# Editing a minibinder against ElaA

The target is the bacterial protein ElaA: MNWSLKPWSELSTDELYELLALRAEVFVVEQTCPFQDLDGLDRQEGVWHLLGWQEGKLAAYARLMAPGISDEQGSAIGRVVTSPARRGAGLGHQLLEEAVRHCRARWPDHSIWLGAQAHLQGFYGQHGFVTEGEGYIEDDIPHIGMRRG

The starting binder has 70 residues: SRERRDLERIREAAYEDALAYLEYLRELRRQGRDQFFDILGLTPEEYDREAFRLLYRFYYDYFYRRVFRR

Co-folded model of the target and the binder:
Amino acid sequence: MNWSLKPWSELSTDELYELLALRAEVFVVEQTCPFQDLDGLDRQEGVWHLLGWQEGKLAAYARLMAPGISDEQGSAIGRVVTSPARRGAGLGHQLLEEAVRHCRARWPDHSIWLGAQAHLQGFYGQHGFVTEGEGYIEDDIPHIGMRRG
Amino acid sequence: SRERRDLERIREAAYEDALAYLEYLRELRRQGRDQFFDILGLTPEEYDREAFRLLYRFYYDYFYRRVFRR
């Protein structure tokens, strides 16, 4: 795995296409969930794109957001996806470890927040996240906020 | 009592919605479309048990708040 972390201005057009294709493939096509994945945050200052490459192919992706963008107090991790073709062998765990490491390095004085699908609390819990607040439904998917230090 | 009947309705609705969502997840898994099932390395039975437990708790709390305004 070769990891890179880039803001919008440093993404090549090929990198941008690959990450958006992966997000659409997993969130829209695989999950059969019609929603507007391009939510306007991808180009904002303070938003970083974490790309995981394997054999020249994008295998993993997450979006990391500075405190105040998605969560008032902490940084945020979102759009956690792994490639259907490269999935397995702990890739999701590696992705979340890299995401947490980068959030802690970049915003060390802030906690990290994410909106977890409710049935995935155990996965995020293995990485130190604890549920916070009330559950909510977004795009017909049950969610709950989770936070770690 | 009315409170007991409301709690019974909440439990029934939470069970039904958790099961419906679990069936959606099971269909994704049958099609190879559940990224987290593949990542977690759980047996189908382990995954279903944990998912249902968490979904039931979610829907129970969600409906409870809507009935009792908490």

The binder's main helices are joined by a loop. Its first helix reaches target Q31, H119 and P142, the loop lies against target V80–T82, R87, G92 and F123, and the second helix runs from target H119 toward E134–I137.

All structures here are computed, and each effect comes from comparing predicted interfaces, with nothing measured. Every variant is built on the current lead, initially the starting design, and compared with it. Edits always name binder residues.

## L28F and Q35K

L28 packs against target Q31. Q35 hydrogen-bonds to target T82 and the backbones of V80 and T82, and touches V81 and R87. With both replaced, the modelled interaction gets weaker. F28 adds contact with target E30, but K35 merely rests on V26 and R87. Losing the hydrogen bonds of the glutamine amide is a likely cost.

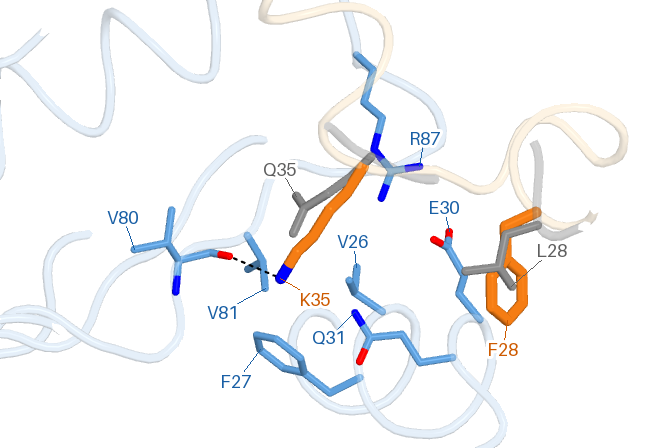
Q35K and L28F near target E30, Q31, V80 and R87, with old side chains gray, new ones orange and target residues blue. These views use one predicted model apiece and draw its polar contacts as dashes; the text follows the consensus of the predictions, so the two can differ.

## D34L, F58A and Y62E

D34 grazes target R87, F58 covers target A118, G135–I137 and P142, and Y62 leans on I137. Predicted affinity is higher, and this variant becomes the current lead.

L34 makes no steady contact, and A58 keeps only target P142. E62, however, packs against target Y136 and I137 and hydrogen-bonds to the I137 backbone. Removing the bulky rings may let the helix settle against this strand.

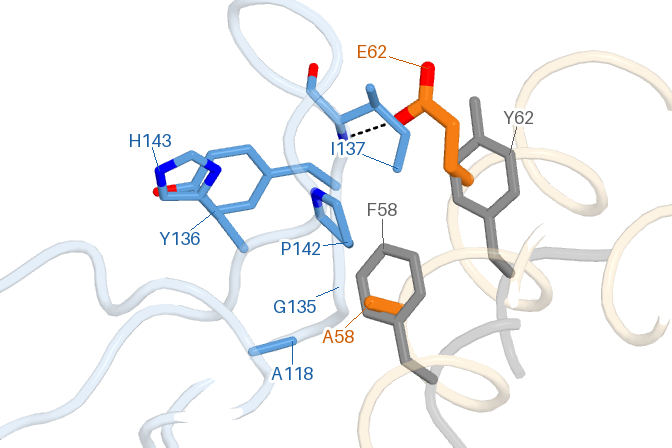
F58A and Y62E beside target Y136, I137 and P142.

## L40F, R57E and A58F

L40 rests on target F123, R57 has no steady partner, and A58 touches target P142. The result is a large predicted loss. F40 shifts to target H93 and Q126, and E57 finds no partner. F58 regains its broad patch, but binder L55 and Y59 lose target P142, suggesting that the ring displaces its neighbours.

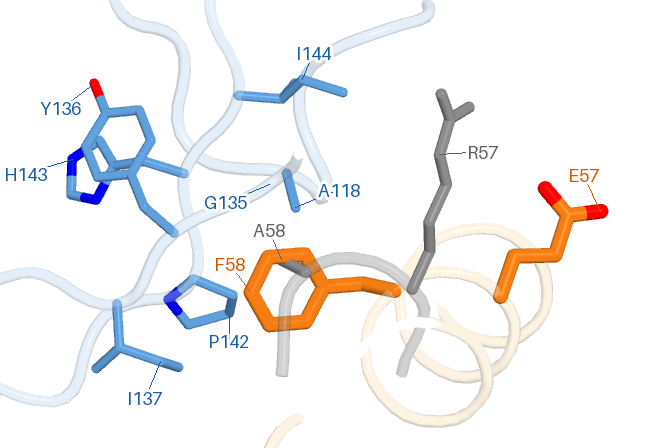
A58F and R57E near target G135–I137 and P142–I144.

## L25M, I39M and R70H

L25 touches target H119, I39 packs against target H93 and F123, and R70 forms a salt bridge with target E134. Predicted affinity falls. M25 keeps its contact, M39 additionally reaches target G90 and G92, and binder R69 takes over the salt bridge that H70 gives up. These contacts offer no clear explanation.

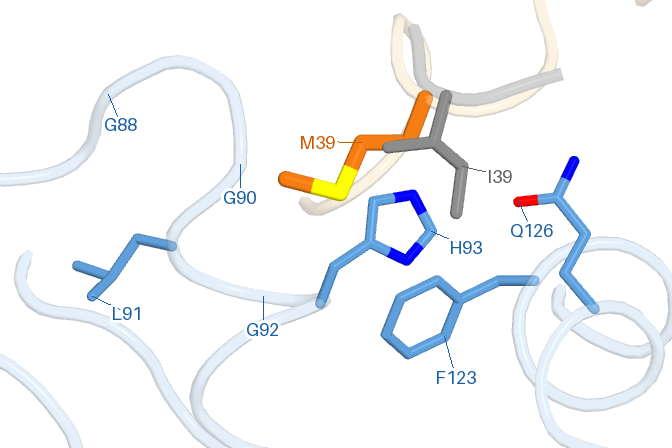
I39M among target G90, G92, H93 and F123.

## L40F and R57L

These edits replace the leucine on target F123 and an arginine with no steady contact. The modelled interaction weakens. F40 only brushes target H93 and Q126, L57 has no partner, and the salt bridge from binder R70 disappears. The ring may fit poorly in this version of the loop.

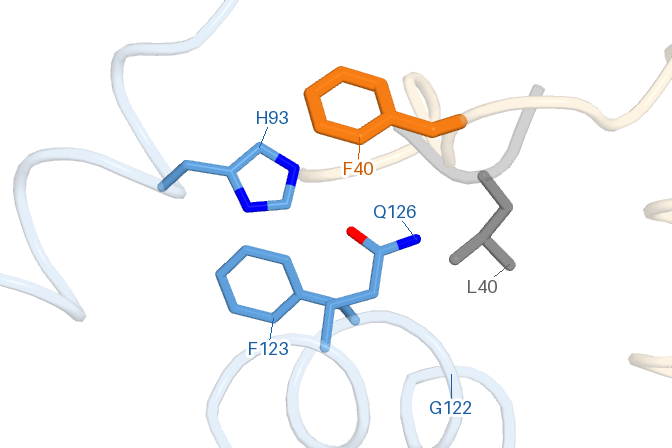
L40F near target H93, F123 and Q126.

## Y24Q and G32Y

Y24 packs against target Q31 and hydrogen-bonds to its backbone, while binder G32 lies at the edge of target R87. The predicted loss is large, and the variant cannot be placed on the target with confidence. Glutamine may be too short to replace tyrosine, or the loop may need glycine's flexibility.

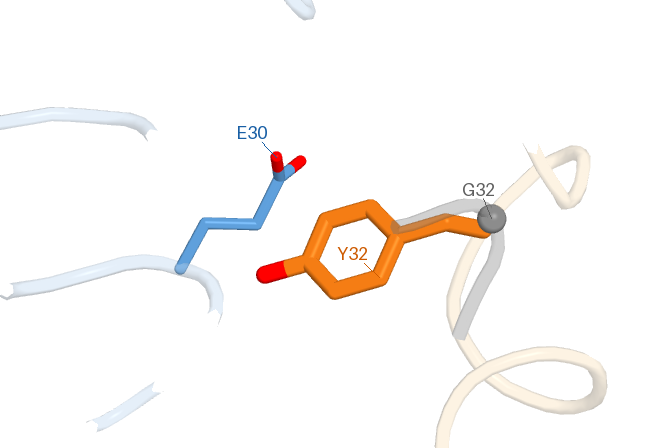
G32Y near target E30, with the variant laid onto the earlier design's pose.

## A58F and E62Y

A58 touches target P142, and E62 engages target Y136 and I137. Restoring the original rings, with L34 retained, lowers predicted affinity. The hydrogen bond to the target I137 backbone goes, as does the packing of binder L55 and Y59 on target P142. This supports the A58/E62 pair as a source of the earlier gain, without separating the two.

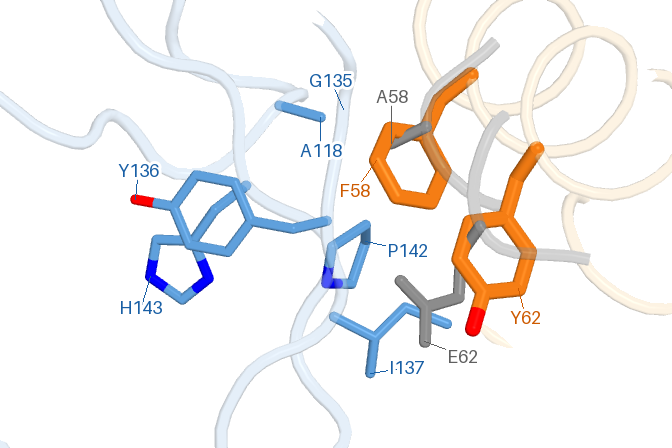
A58F and E62Y beside target Y136, I137 and P142.

## L40Y and A58F

Aromatic rings replace L40, on target F123, and A58, on target P142. The modelled interaction becomes much weaker, although Y40 hydrogen-bonds to the backbones of target G122 and F123. With F58 present, binder L55 again loses target P142 and Y59 loses I137, consistent with crowding along the helix.

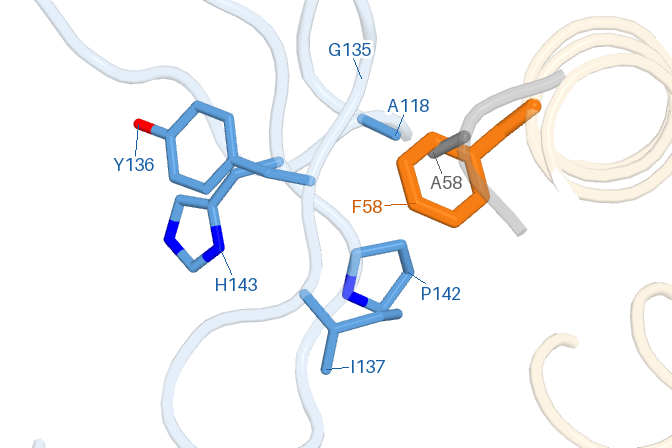
A58F near target A118, G135–I137 and P142.

## E62H and R65F

E62 hydrogen-bonds to the target I137 backbone. R65 bonds to the target G135 backbone and forms a salt bridge with E134. Replacing both brings a predicted loss. H62 only packs on target I137 and F65 scarcely reaches E134, so the missing polar bonds are a plausible cause.

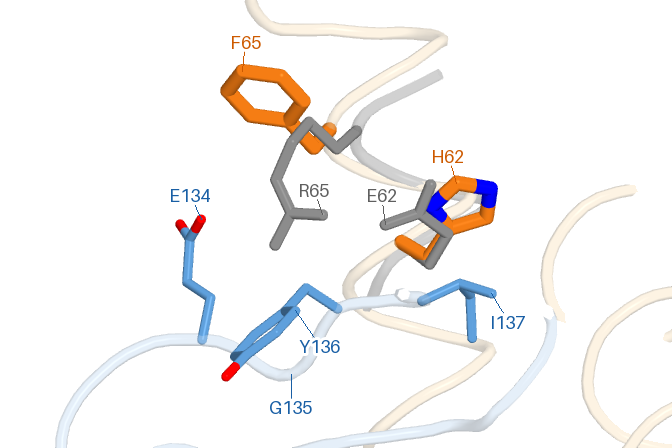
E62H and R65F along target E134–I137.

## L25F, Y59F and D61E

L25 touches target H119, and Y59 packs on target I137 and P142. D61 lies against target E134 and G135, hydrogen-bonding to the G135 backbone. Predicted affinity drops sharply, and no reliable pose emerges. Glutamate's extra methylene might misplace that bond, but the other edits could equally be responsible.

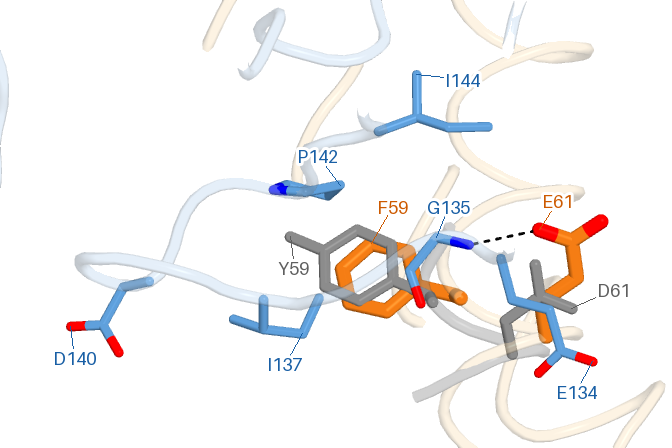
D61E and Y59F near target E134, G135, I137 and P142.

## R33K and R57Y

R33 rests against target E30, while R57 has no lasting contact. The variant is predicted to bind more weakly. K33 still touches target E30 and Y57 has no partner, so the contacts leave the loss unexplained.

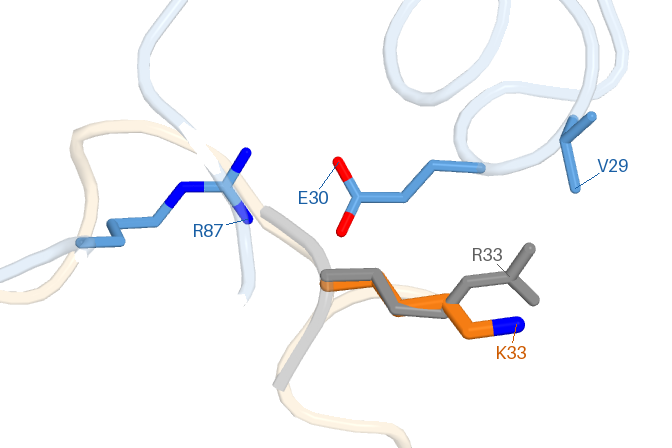
R33K near target V29, E30 and R87.

## F36E, I39P and D61N

F36 sits among target V80, G92, L120 and F123. I39 touches target H93 and F123, and D61 bonds to the target G135 backbone. A large predicted loss follows, with no dependable binding pose. A charge in the hydrophobic patch or a proline constraining the loop could each be disruptive, and the change at 61 may contribute.

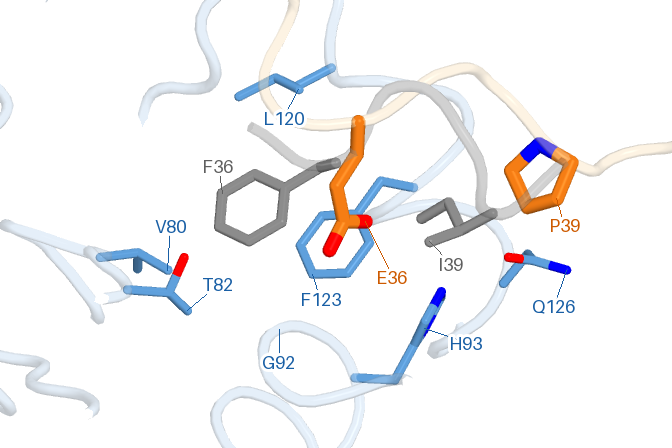
F36E and I39P near target V80, H93, L120 and F123.

## L40I and R66K

L40 packs on target F123, and R66 skims target I137. Predicted affinity is much lower. I40 still touches target F123 and K66 has no steady contact, which does little to explain so large an effect. Isoleucine branches closer to the backbone than leucine and might alter the loop's shape.

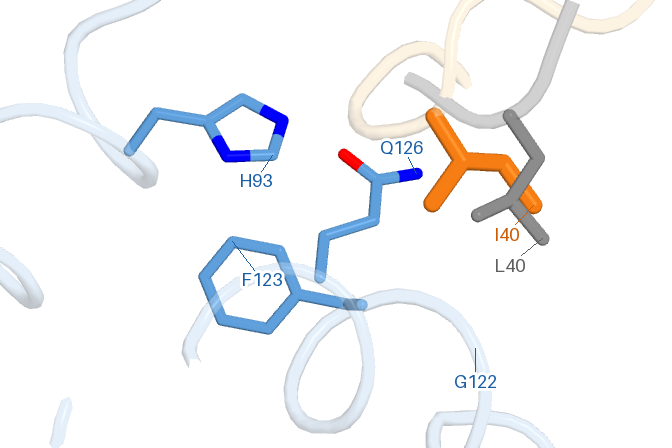
L40I beside target G122, F123 and Q126.

## L40G and D61I

The edits remove the side chain on target F123 and the aspartate at the target G135 backbone. The modelled interaction weakens greatly, leaving the binder's position uncertain. Glycine offers no side chain for packing and isoleucine's cannot hydrogen-bond, so both ends of the interface may suffer.

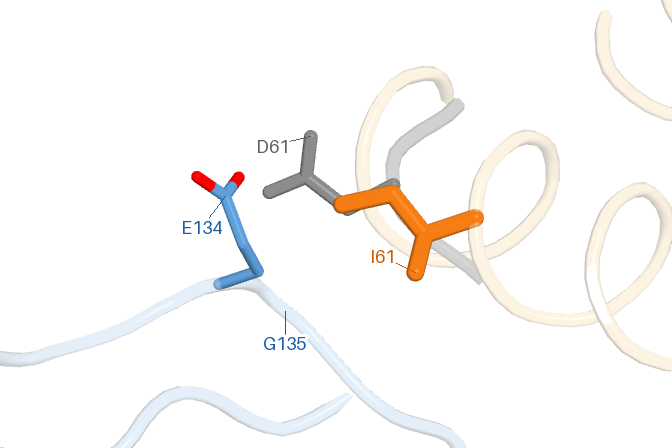
D61I beside target E134 and G135.

## I39A and A51L

I39 packs against target H93 and F123, while A51 only just reaches target H119. Together the edits give a large predicted loss. L51 now packs on target H119, but A39 has no steady contact. Alanine may be too small here, or the added leucine may shift the binder.

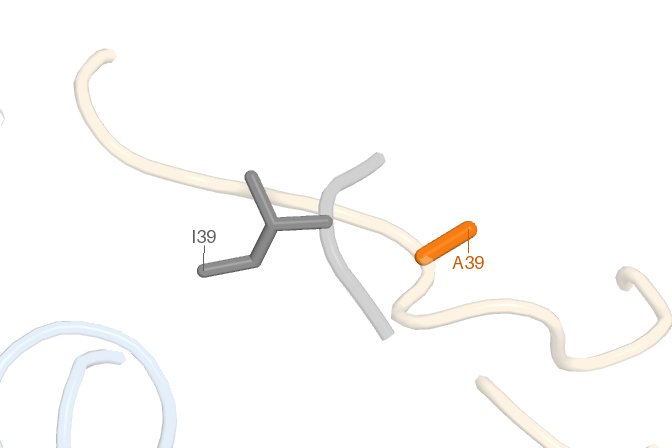
I39A, with the old binder laid onto the new pose and no target residue close enough to draw.

## I39H and D61H

Histidines replace I39, on target H93 and F123, and D61, on target E134 and G135. Predicted affinity falls steeply. H39 makes broader contact, including a hydrogen bond to the target G92 backbone. However, H61 loses the bond to target G135, and binder R70 loses its salt bridge. These losses may outweigh the additions.

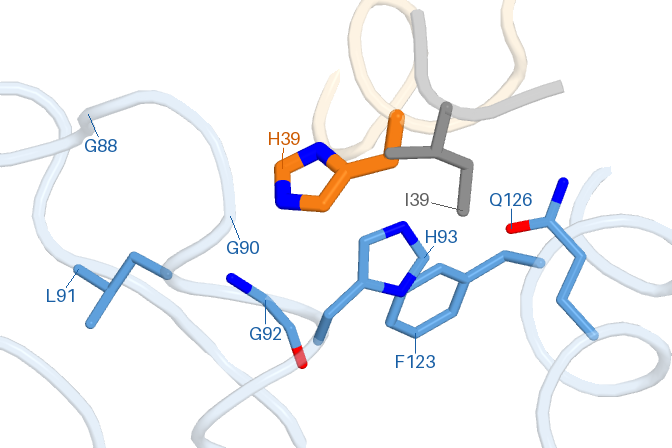
I39H among target G90, G92, H93 and F123.

## I39D and L54D

I39 touches target H93 and F123, and L54 touches target Q121. With aspartate at both positions, the modelled interaction gets stronger, and the variant becomes the current lead.

Both residues keep their partners, and D39 adds a backbone hydrogen bond with target H93. H39 also had such a bond, so that alone is an insufficient explanation. Small acidic side chains may suit these polar neighbours, though neither edit is tested alone.

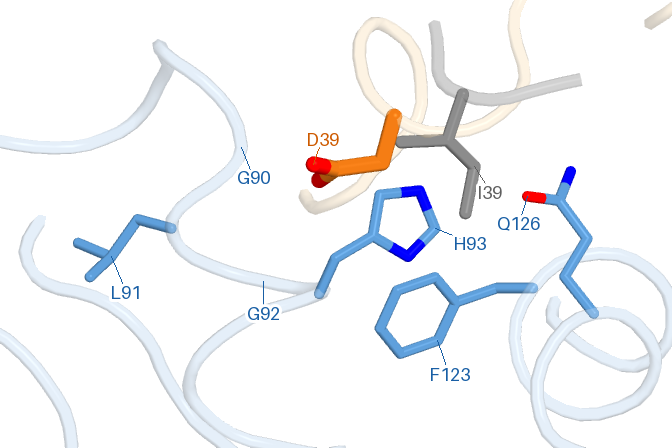
I39D near target G92, H93, F123 and Q126.

## E16R and Y47F

E16 has no steady contact, and Y47 only brushes target H119 in the current lead. This pair yields a predicted gain and is carried forward.

F47 packs on target H119, while R16 remains without a partner. Binder F36 also gains target T82, and D39 a backbone hydrogen bond with target Q126. Dropping the hydroxyl may let the ring seat better, although an indirect effect of the charge reversal remains possible.

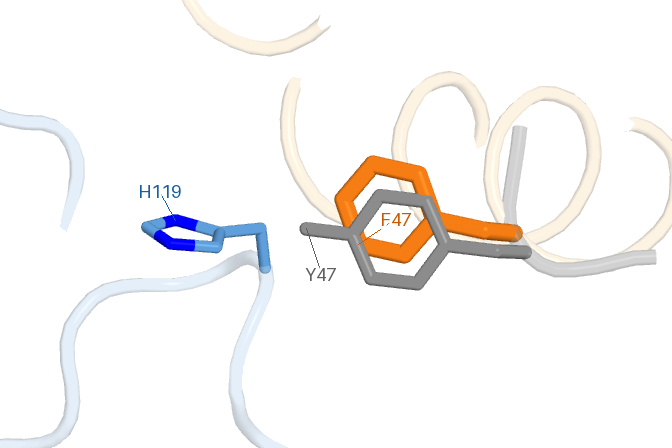
Y47F beside target H119.

## F36L and L40F

F36 contacts target V80, T82, G92, L120 and F123. L40 packs on target G122 and F123, with a backbone hydrogen bond to Q126. Predicted affinity is essentially unchanged, and the current lead stays.

L36 keeps only target L120 and F123, while F40 extends to L120. The smaller residue at 36 may make room for a ring at 40, which earlier appeared only alongside F36.

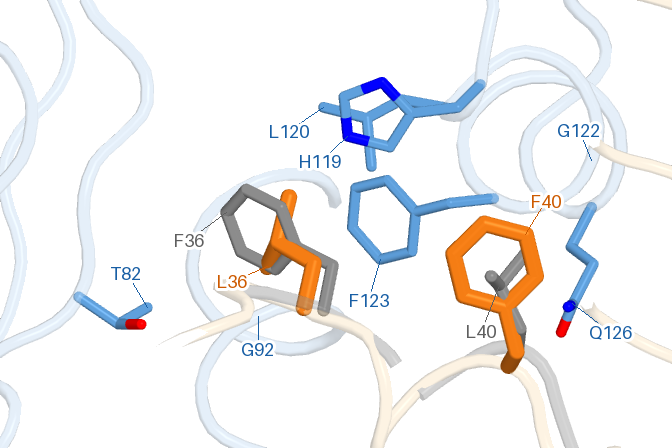
F36L and L40F around target T82, L120 and F123.

## The final design

The best design carries E16R, D34L, I39D, Y47F, L54D, F58A and Y62E: SRERRDLERIREAAYRDALAYLEYLRELRRQGRLQFFDDLGLTPEEFDREAFRDLYRAYYDEFYRRVFRR

Its modelled interaction is much stronger than the starting design's, and its interface is predicted with confidence.

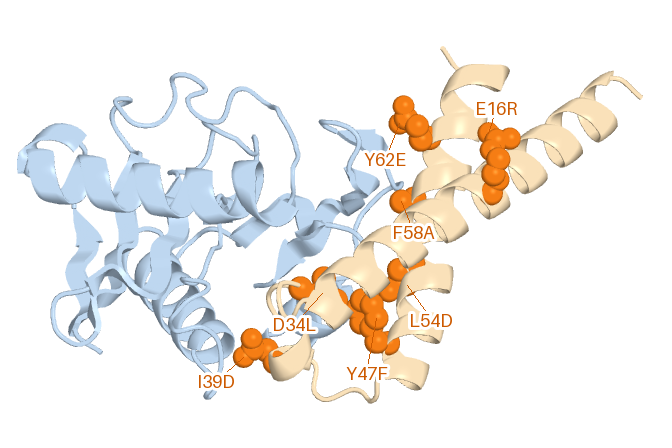
The final complex, with the target pale blue, the binder pale orange and side chains that differ from the start as orange spheres.

## What ElaA wants from a binder

Most edits were tested in groups, so these preferences are inferences. In the loop, the predictions favor hydrophobic packing around target L120 and F123, supplied by binder F36 and L40, with L36/F40 a comparable alternative. Beside it, they favor the amide of Q35 at target T82 and aspartate at 39 near target H93.

Along target E134–I137, they favor polar side chains that reach the backbone: binder D61 and R65 at G135, and E62 at I137. Binder R65 and R69 complement the charge of target E134. A small residue at 58 appears to let L55 and Y59 pack on target P142. Binder R57, often without a partner earlier, bonds to the target G133 backbone in the final model. The favored design also places Y24 at target Q31, L25 and F47 at H119, and D54 at Q121.

The predictions argue against a ring at 58, replacing D61, changing L40 while F36 remains, and putting a charge at 36. They give no support to adding bulk merely to touch more of ElaA, since several variants with broader local contact have lower predicted affinity.